Nanobody variants against an HTH hxlR-type domain-containing protein

The target is an HTH hxlR-type domain-containing protein: MEFRSSCPIAQSLDVIGDRWTLLIMRDALLFQRRTFAEFAGSPEHIPTNLLADRLKKLVKLGLLEKIPYQDKPLRYEYIPTDAGQKIKPLLRALRDYGQQLG

The starting nanobody, numbered sequentially along its chain, is: QLQLQESGPGLVKPSETLSLTCTVSGGPVIDRYAFPGWIRQPPGKGLEWIGDIYASGNTGYNPSLENRVTISVDTSKNQFSLKLSSVTAADTAVYYCARKEYDDEEGKPVVVRGQGTLVTVSS

Co-folded model of the target and the binder:
């Protein structure tokens, strides 16, 4: 991954700073959503092509792990990794800020 | 084998509510892996997505229709429904129910669709 600068805040935004990535992590970490269809059911209604792309990115980054859930038919779940769990404090900060906006 | 079949009136008067039901056989209407929805095709035009409903109870609607659309599920009858209020001639279309299932790594759905039902909005 190529970063715009050495600033850790800028590097974080280069990775997770789009409209959808942190909402997917919210759903996985706080609402135990695991399957594509469960993520698609978020109240923000992420377009399914973007959801597919973002789930692939999160797995590649090691924040989620794609694990077989069922063999017949083969089904997958997306499980937060230890690295992914470290996003919880960021989500709390965003929630606190967002509450002040309303 | 999963199958979907639309049912409902083929003729609706302007300003009234279009109401359709889709009956699902061969599998559950909704679950953790799949969600149902509605699409339509007006005469001589392409397919138009109407909306989907998810196991969470949340819905996603086409913004052009969202103020007039309600999609609901009755799991006891293995059915889901569409209500479109305040219809006009522009709502004349073939209406399809569909069930999307995501079962591969590429994020492409497997879609099972009903045969479609024509609904005409006319006085």
């Amino acid at each position: 991954m190529e970063f715009r600068s050495s600033c850790p805040i800028a590097q974080s935004l280069d990775v997770i700073g789009d409209r959808w990535t942190l909402l997917i992590m919210r759903d996985a970490l706080l609402f135990q959503r695991r399957t594509f269809a469960e993520f698609a059911g978020s109240p923000e209604h992420i377009p399914t092509n973007l959801l597919a792309d973002r789930l692939k990115k999160l797995v590649k980054l090691g924040l989620l792990e794609k694990i077989p859930y069922q063999d017949k038919p083969l089904r997958y779940e997306y499980i937060p990794t230890d690295a992914g769990q470290k996003i919880k404090p960021l989500l709390r900060a965003l929630r606190d800020y967002g509450q002040q906006l309303g | 084998q999963l199958q979907l079949q639309e049912s409902g009136p083929g003729l609706v008067k302007p300003s009234e509510t279009l109401s359709l039901t889709c009956t699902v056989s061969g599998g559950p209407v909704i679950d953790r892996y799949a969600f149902p929805g509605w699409i339509r095709q007006p005469p001589g035009k392409g397919l138009e997505w109407i909306g989907d409903i998810y196991a969470s109870g949340n819905t996603g609607y086409n913004p052009s229709l969202e103020n007039r659309v309600t999609i609901s599920v009755d799991t006891s009858k293995n059915q889901f429904s569409l209500k479109l209020s305040s219809v006009t001639a522009a709502d004349t279309a073939v209406y399809y129910c569909a069930r999307k299932e995501y079962d591969d790594e590429e994020g492409k759905p497997v879609v099972v669709r009903g045969q479609g039902t024509l609904v005409t909005v006319s006085s």

Every structure here, and every gain, loss or tie in binding, is a computational estimate rather than a measurement.

The first design is G60->K/P109->L, and predicted binding is greatly enhanced. The starting nanobody cannot be placed reliably on the target, but this one can. In CDR2, K60 lies against target H45 and hydrogen bonds to the backbone of target I46, while L109 in CDR3 rests on target T48. Both side chains reach farther than those they replace, which may help, though their contributions cannot be separated. Both mutations are carried forward.

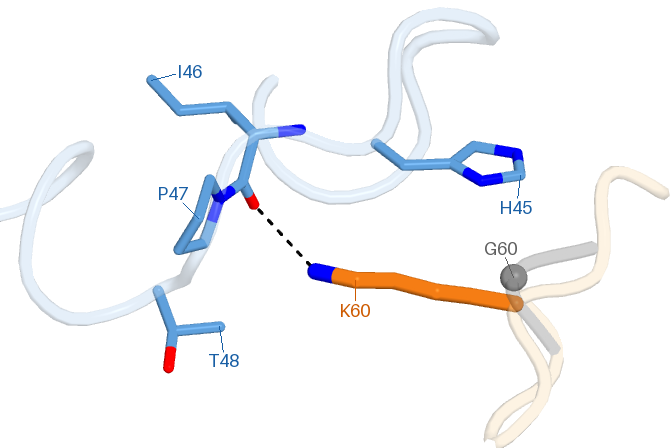
G60->K beside target H45, I46, P47 and T48, with the old side chain gray, the new one orange and target residues blue. Here and below, any dashes link polar atoms that lie close in one sampled model; some don't hold up in repeat predictions, and the text doesn't count them.

Should the binder also carry T59->Y/L109->T, its predicted affinity falls. Binder position 59 only grazes target H45 as either threonine or tyrosine, so the ring adds little. At 109, threonine keeps just a trace of leucine's contact with target T48. Losing that nonpolar packing is a plausible cost, and neither mutation is kept.

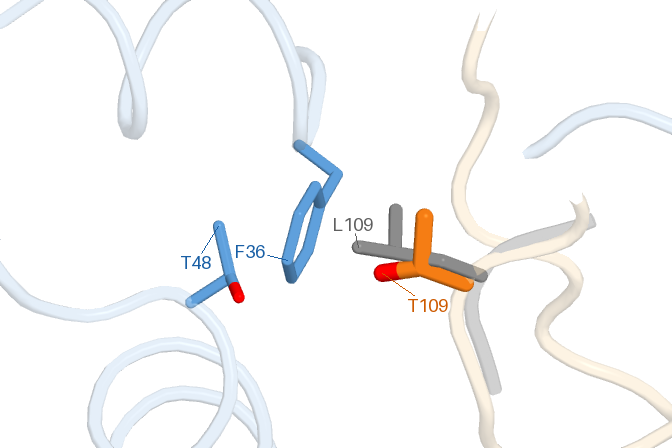
L109->T with target F36 and T48.

With Y54->F/K60->F/E101->D, the binder is predicted to grip the target better. F54 covers target A40 and G41 as the tyrosine does, and D101 retains the salt bridge to target R75. F60 gives up lysine's backbone hydrogen bond but lies against target G41 as well as H45, a reasonable fit since glycine leaves room for a flat ring. Elsewhere, binder D104 gains a backbone hydrogen bond to target K66 and contact with Y78. No single mutation can take the credit, and all three enter the best design so far.

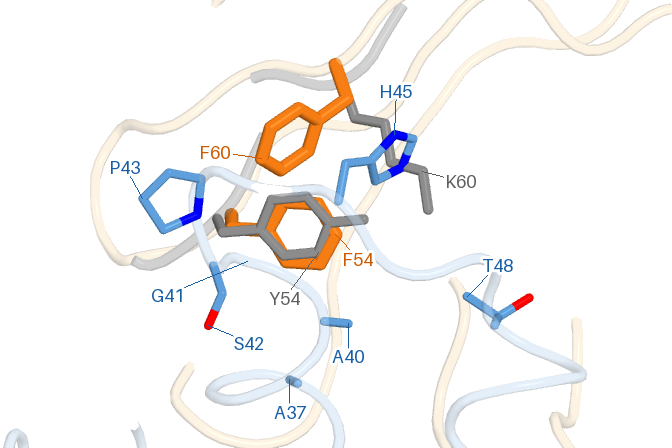
K60->F and Y54->F near target A40, G41, P43 and H45.

Next is Y33->F/Y102->G/D104->F, and computed binding is diminished. In CDR1, F33 keeps the tyrosine's contacts with target T35, Y69 and R75. The visible losses are in CDR3: Y102 sits against target F36 and A52, whereas glycine hardly reaches F36, and F104 has no lasting contact to replace aspartate's hold on target K66, Y76 and Y78. Binder E105 also leaves target Y76. A new contact from binder D103 to target F36 apparently cannot compensate, and the set is dropped.

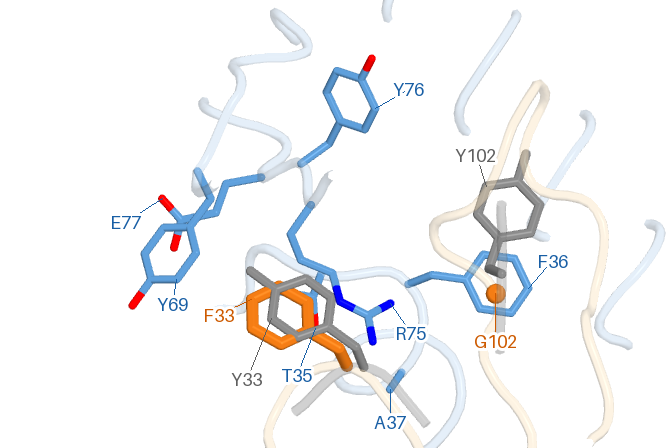
Y33->F and Y102->G with target T35, F36, Y69 and R75.

If the best design so far takes Y102->K/E105->W, its expected affinity falls sharply. K102 still meets target F36 but loses A52. W105 leaves target L74 and Y76 for a broad patch made of A52, L55, K56, V59, K66 and Y78. Binder D104 gains a salt bridge to target K66, but loses its backbone hydrogen bond there and its hold on Y78. A bulky residue can touch more of the target in a design that fares worse, possibly because the loop's existing fit is disturbed. Neither mutation stays.

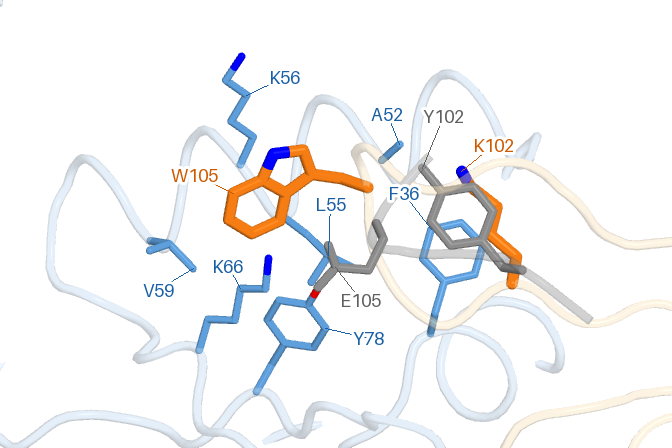
E105->W and Y102->K near target F36, A52, K56, K66 and Y78, with the old binder laid onto the new pose.

With R32->I/Y33->T/N58->F, the modelled grip is much worse. Before the change, binder R32 forms salt bridges with target E38 and E77 and a backbone hydrogen bond to T35. Binder Y33 nestles among target T35, Y69 and R75, and binder N58 hydrogen bonds to the backbone of target G41. Removing the charge, the ring and the amide together leaves no dependable binding mode, so the blame cannot be divided. The set is discarded.

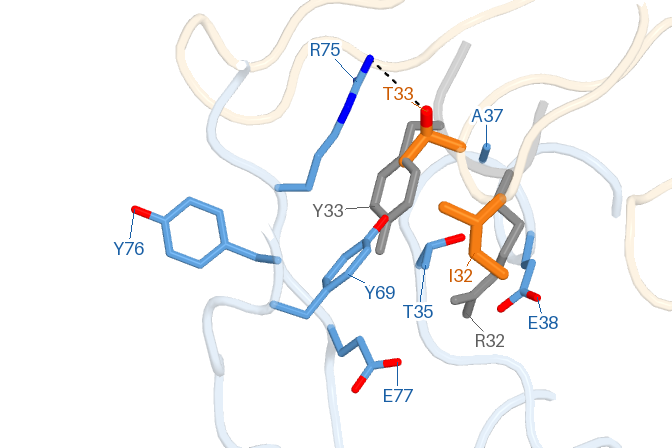
R32->I and Y33->T with target T35, E38, Y69, R75 and E77.

For the single mutant D104->P, predicted binding is diminished. Proline keeps contact with target Y76 but loses Y78 and the backbone hydrogen bond to K66, and neighbouring binder E105 no longer lies against target Y76. Proline has neither a backbone NH nor a polar side chain, and it restricts the shape of a loop, all of which probably suit these target strands poorly. D104 is retained.

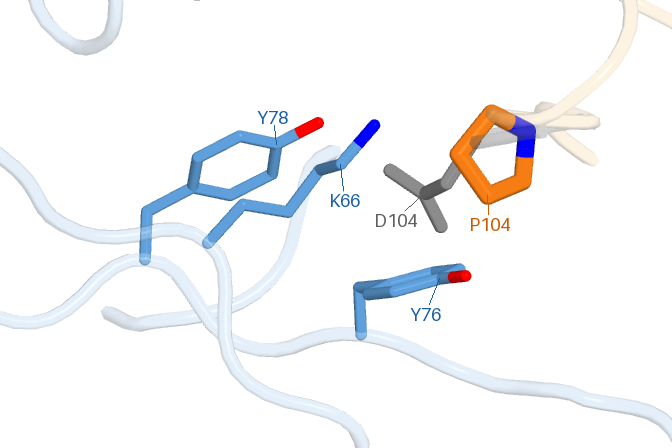
D104->P with target K66, Y76 and Y78.

Should the binder carry R32->A, its computed affinity falls steeply. The binder has no reliable placement, and this time the loss belongs to one position. Alanine has neither the charge nor the length to pair with target E38 and E77, which suggests that arginine anchors CDR1 on this acidic patch. R32 stays.

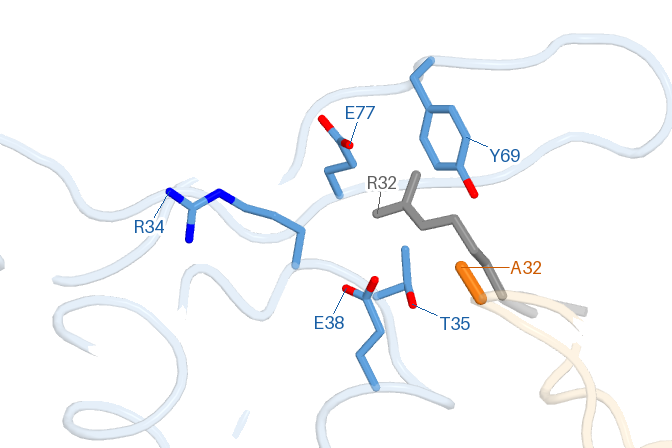
R32->A with target R34, T35, E38, Y69 and E77.

With F60->Y/D101->E/G107->E, the binder is expected to grip the target about the same. Y60 keeps target H45 but loses G41, and E101 pairs with target R75 just as aspartate does. In CDR3, where G107 only brushes target K56, E107 lies along it and forms a salt bridge. The changes could each be neutral or could cancel out. The best design so far is unchanged.

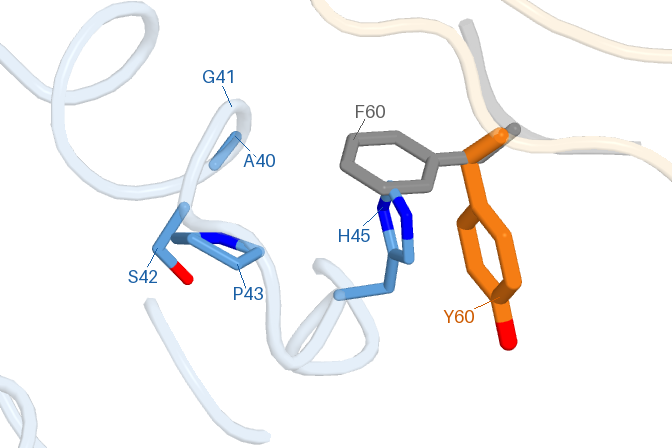
F60->Y with target A40, G41, P43 and H45.

Next is R32->L/F54->L/Y102->F, and modelled binding is greatly diminished. The contacts at stake are those of binder R32 with target T35, E38 and E77, binder F54 with target A40 and G41, and binder Y102 with target F36 and A52. The new complex is too uncertain to show what replaces them. Losing the arginine could be enough, as it is with alanine, so this says little about leucine at 54 or phenylalanine at 102. None is kept.

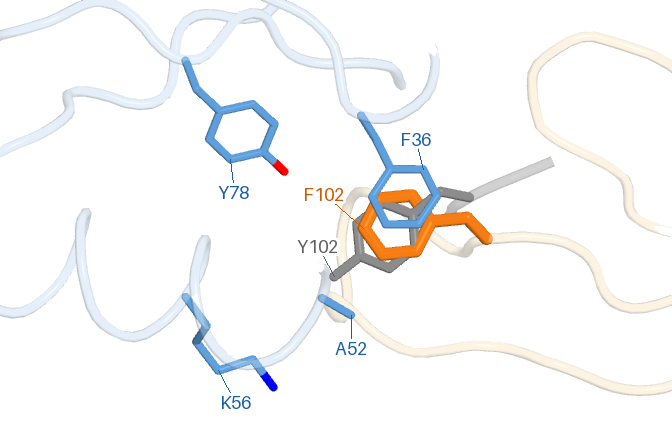
Y102->F with target F36, A52, K56 and Y78.

If the binder takes G107->E alone, its predicted affinity rises. Glycine has no side chain to offer target K56, which sits on a helix, while glutamate can lie along the lysine and pair with its charge. Binder Y33 also gains a hydrogen bond to the backbone of target Y76. Because this mutation helps on its own, the earlier tie suggests that F60->Y and D101->E, singly or together, offset its benefit. E107 joins the best design so far.

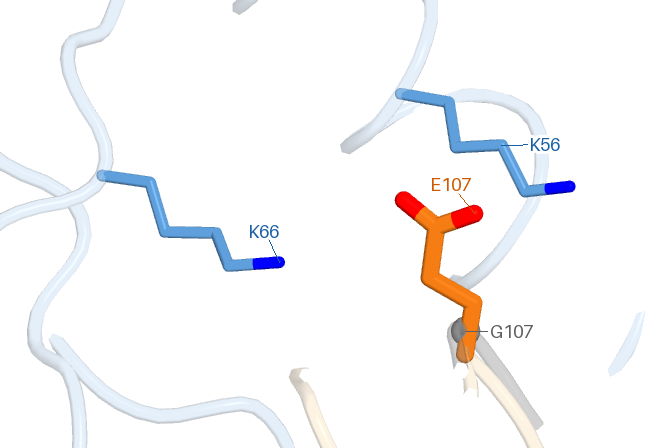
G107->E with target K56 and K66.

With Y102->I/E105->S, the computed grip is much worse. Beforehand, binder Y102 spans target F36 and A52, while binder E105 rests on target L74 and Y76 and hydrogen bonds to the latter. Afterward there is no trustworthy binding mode to inspect. Both replacements are shorter, so CDR3 may lose two supports at once. The pair is dropped.

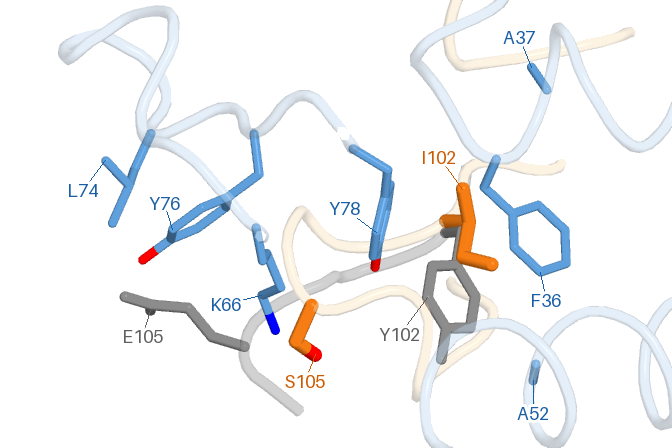
Y102->I and E105->S near target F36, A52, L74 and Y76, with the variant laid onto the earlier design's pose.

For F35->Y/Y102->T, expected binding is greatly diminished. In CDR1, either ring at binder position 35 meets target A37. T102 keeps target F36 but no longer reaches A52. Binder D104 also lets go of target Y78, and binder Y33 loses its hydrogen bond to target Y76. The contacts point toward position 102, where the large ring may help seat the rest of the loop, though a cost at 35 cannot be excluded. Neither mutation is carried forward.

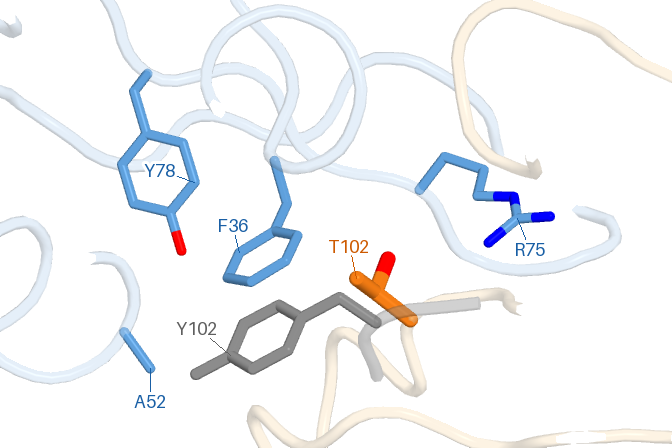
Y102->T with target F36, A52, R75 and Y78.

Should the binder carry R32->S/D104->F, its modelled affinity falls sharply. Serine cannot reproduce arginine's salt bridges to target E38 and E77, and phenylalanine lacks the carboxylate that suits hydrogen bonding to target Y78. The binder cannot be placed with any certainty, as with the other small or aliphatic replacements at 32, so the added cost of F104 is unknown. Both are discarded.

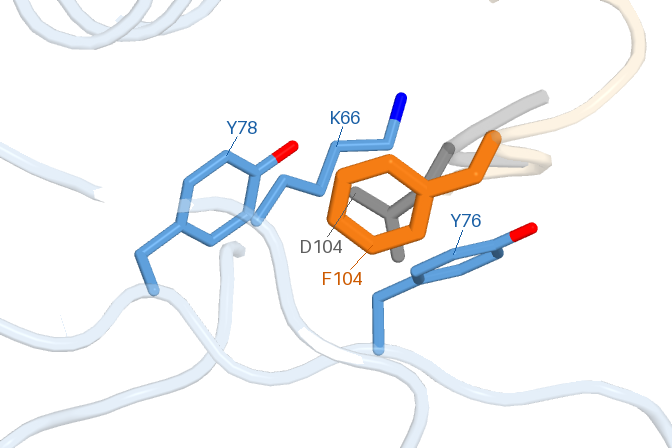
D104->F near target K66, Y76 and Y78, with the variant laid onto the earlier design's pose.

With R32->K, the binder is predicted to grip the target worse. Lysine keeps the backbone hydrogen bond to target T35 and the salt bridge to E77, but touches E38 without pairing with it. Binder Y33 loses its hydrogen bond to target Y76, and binder E107 sits less closely against target K56. Positive charge seems to do only part of the job, perhaps because arginine's broad guanidinium group can engage both glutamates at once. Arginine remains.

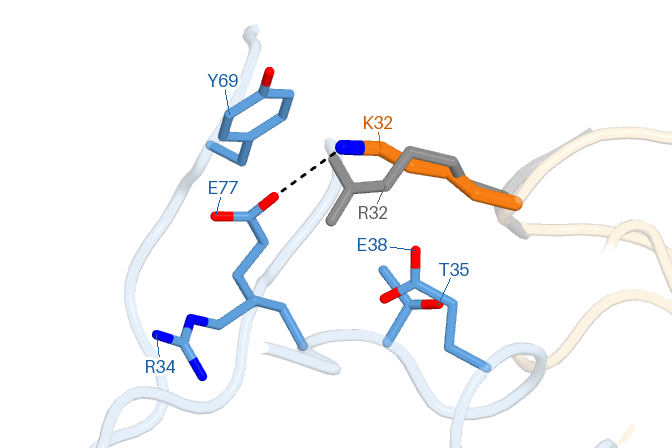
R32->K with target T35, E38, Y69 and E77.

Next is R32->Y/Y33->F, and computed binding is greatly diminished. Y32 keeps the backbone hydrogen bond to target T35, lies against T35, E38, Y69 and E77, and hydrogen bonds to E77, but both salt bridges are gone. F33 holds target T35 and R75 and adds Y69, yet has no hydroxyl for the backbone of Y76. The extra packing apparently does not repay the lost polar interactions, and the pair is dropped.

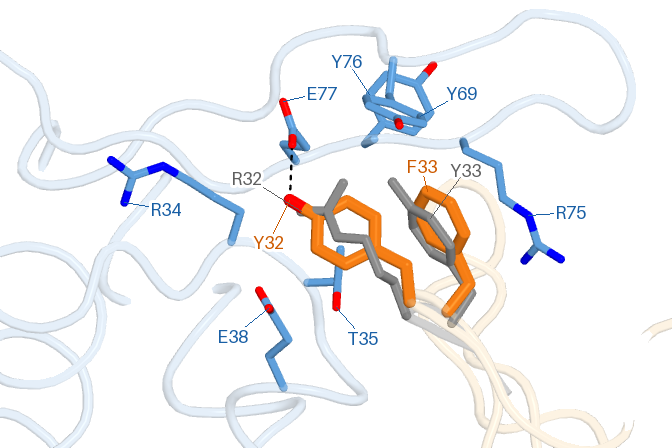
R32->Y and Y33->F with target T35, E38, Y69, R75, Y76 and E77.

If the binder takes Y102->R, its expected affinity falls. Arginine meets target F36 but not A52. Binder D104 and E105 lose packing against target Y78 and Y76 respectively, and binder Y33 trades its hydrogen bond to target Y76 for contact with Y69. Length alone does not seem to replace the flat ring at 102, and the effects spread to its neighbours. Y102 stays.

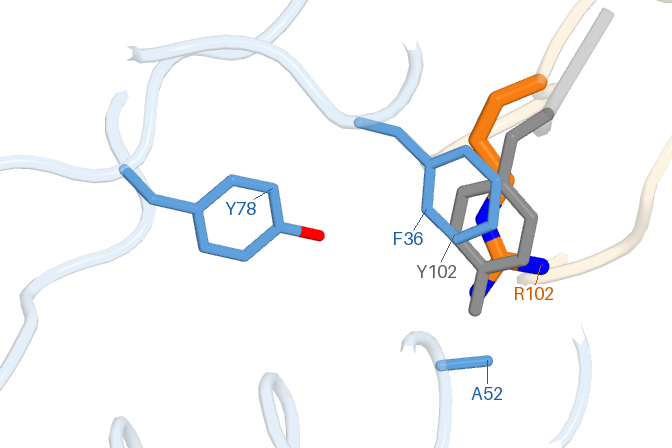
Y102->R with target F36, A52 and Y78.

The best design overall carries Y54->F/G60->F/E101->D/G107->E/P109->L relative to the start. It is predicted to bind far better than the starting nanobody, with moderate confidence in the modelled interface. Its sequence is: QLQLQESGPGLVKPSETLSLTCTVSGGPVIDRYAFPGWIRQPPGKGLEWIGDIFASGNTFYNPSLENRVTISVDTSKNQFSLKLSSVTAADTAVYYCARKDYDDEEEKLVVVRGQGTLVTVSS

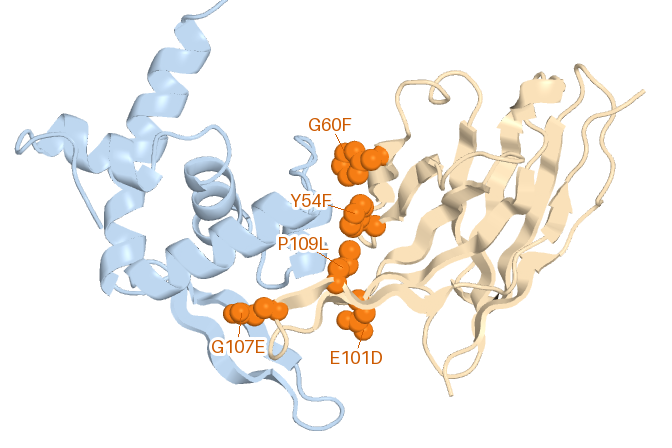
The whole final complex, with the target pale blue, the binder pale orange and the side chains that differ from the start as orange spheres.

The predictions favor a binder that matches this target's charges locally. The clearest case is arginine at binder position 32, bridging target E38 and E77, where even lysine falls short. CDR3 is best served by acidic residues: E107 against target K56, which helps by itself, an acid at 101 against target R75, and D104 and E105 hydrogen bonding to the strands that carry target K66, Y76 and Y78.

Around those charges, the predictions favor rings and nonpolar packing. Binder Y102 spans target F36 and A52, and binder Y33 lies on target T35 and R75 while bonding to the backbone of Y76. Binder F35, F54, F60 and framework W49 cover target A37, A40, G41, P43 and H45 between them, with binder N58 bonding to the backbone of target G41 and binder L109 resting on target T48. None of these positions except 102 is changed alone, so their preferences are less certain.

The predictions argue against replacing binder R32, putting a small, branched or positively charged residue at 102, or placing proline and probably phenylalanine at 104. They also caution against bulky side chains that gain contact at the expense of well-placed salt bridges and hydrogen bonds.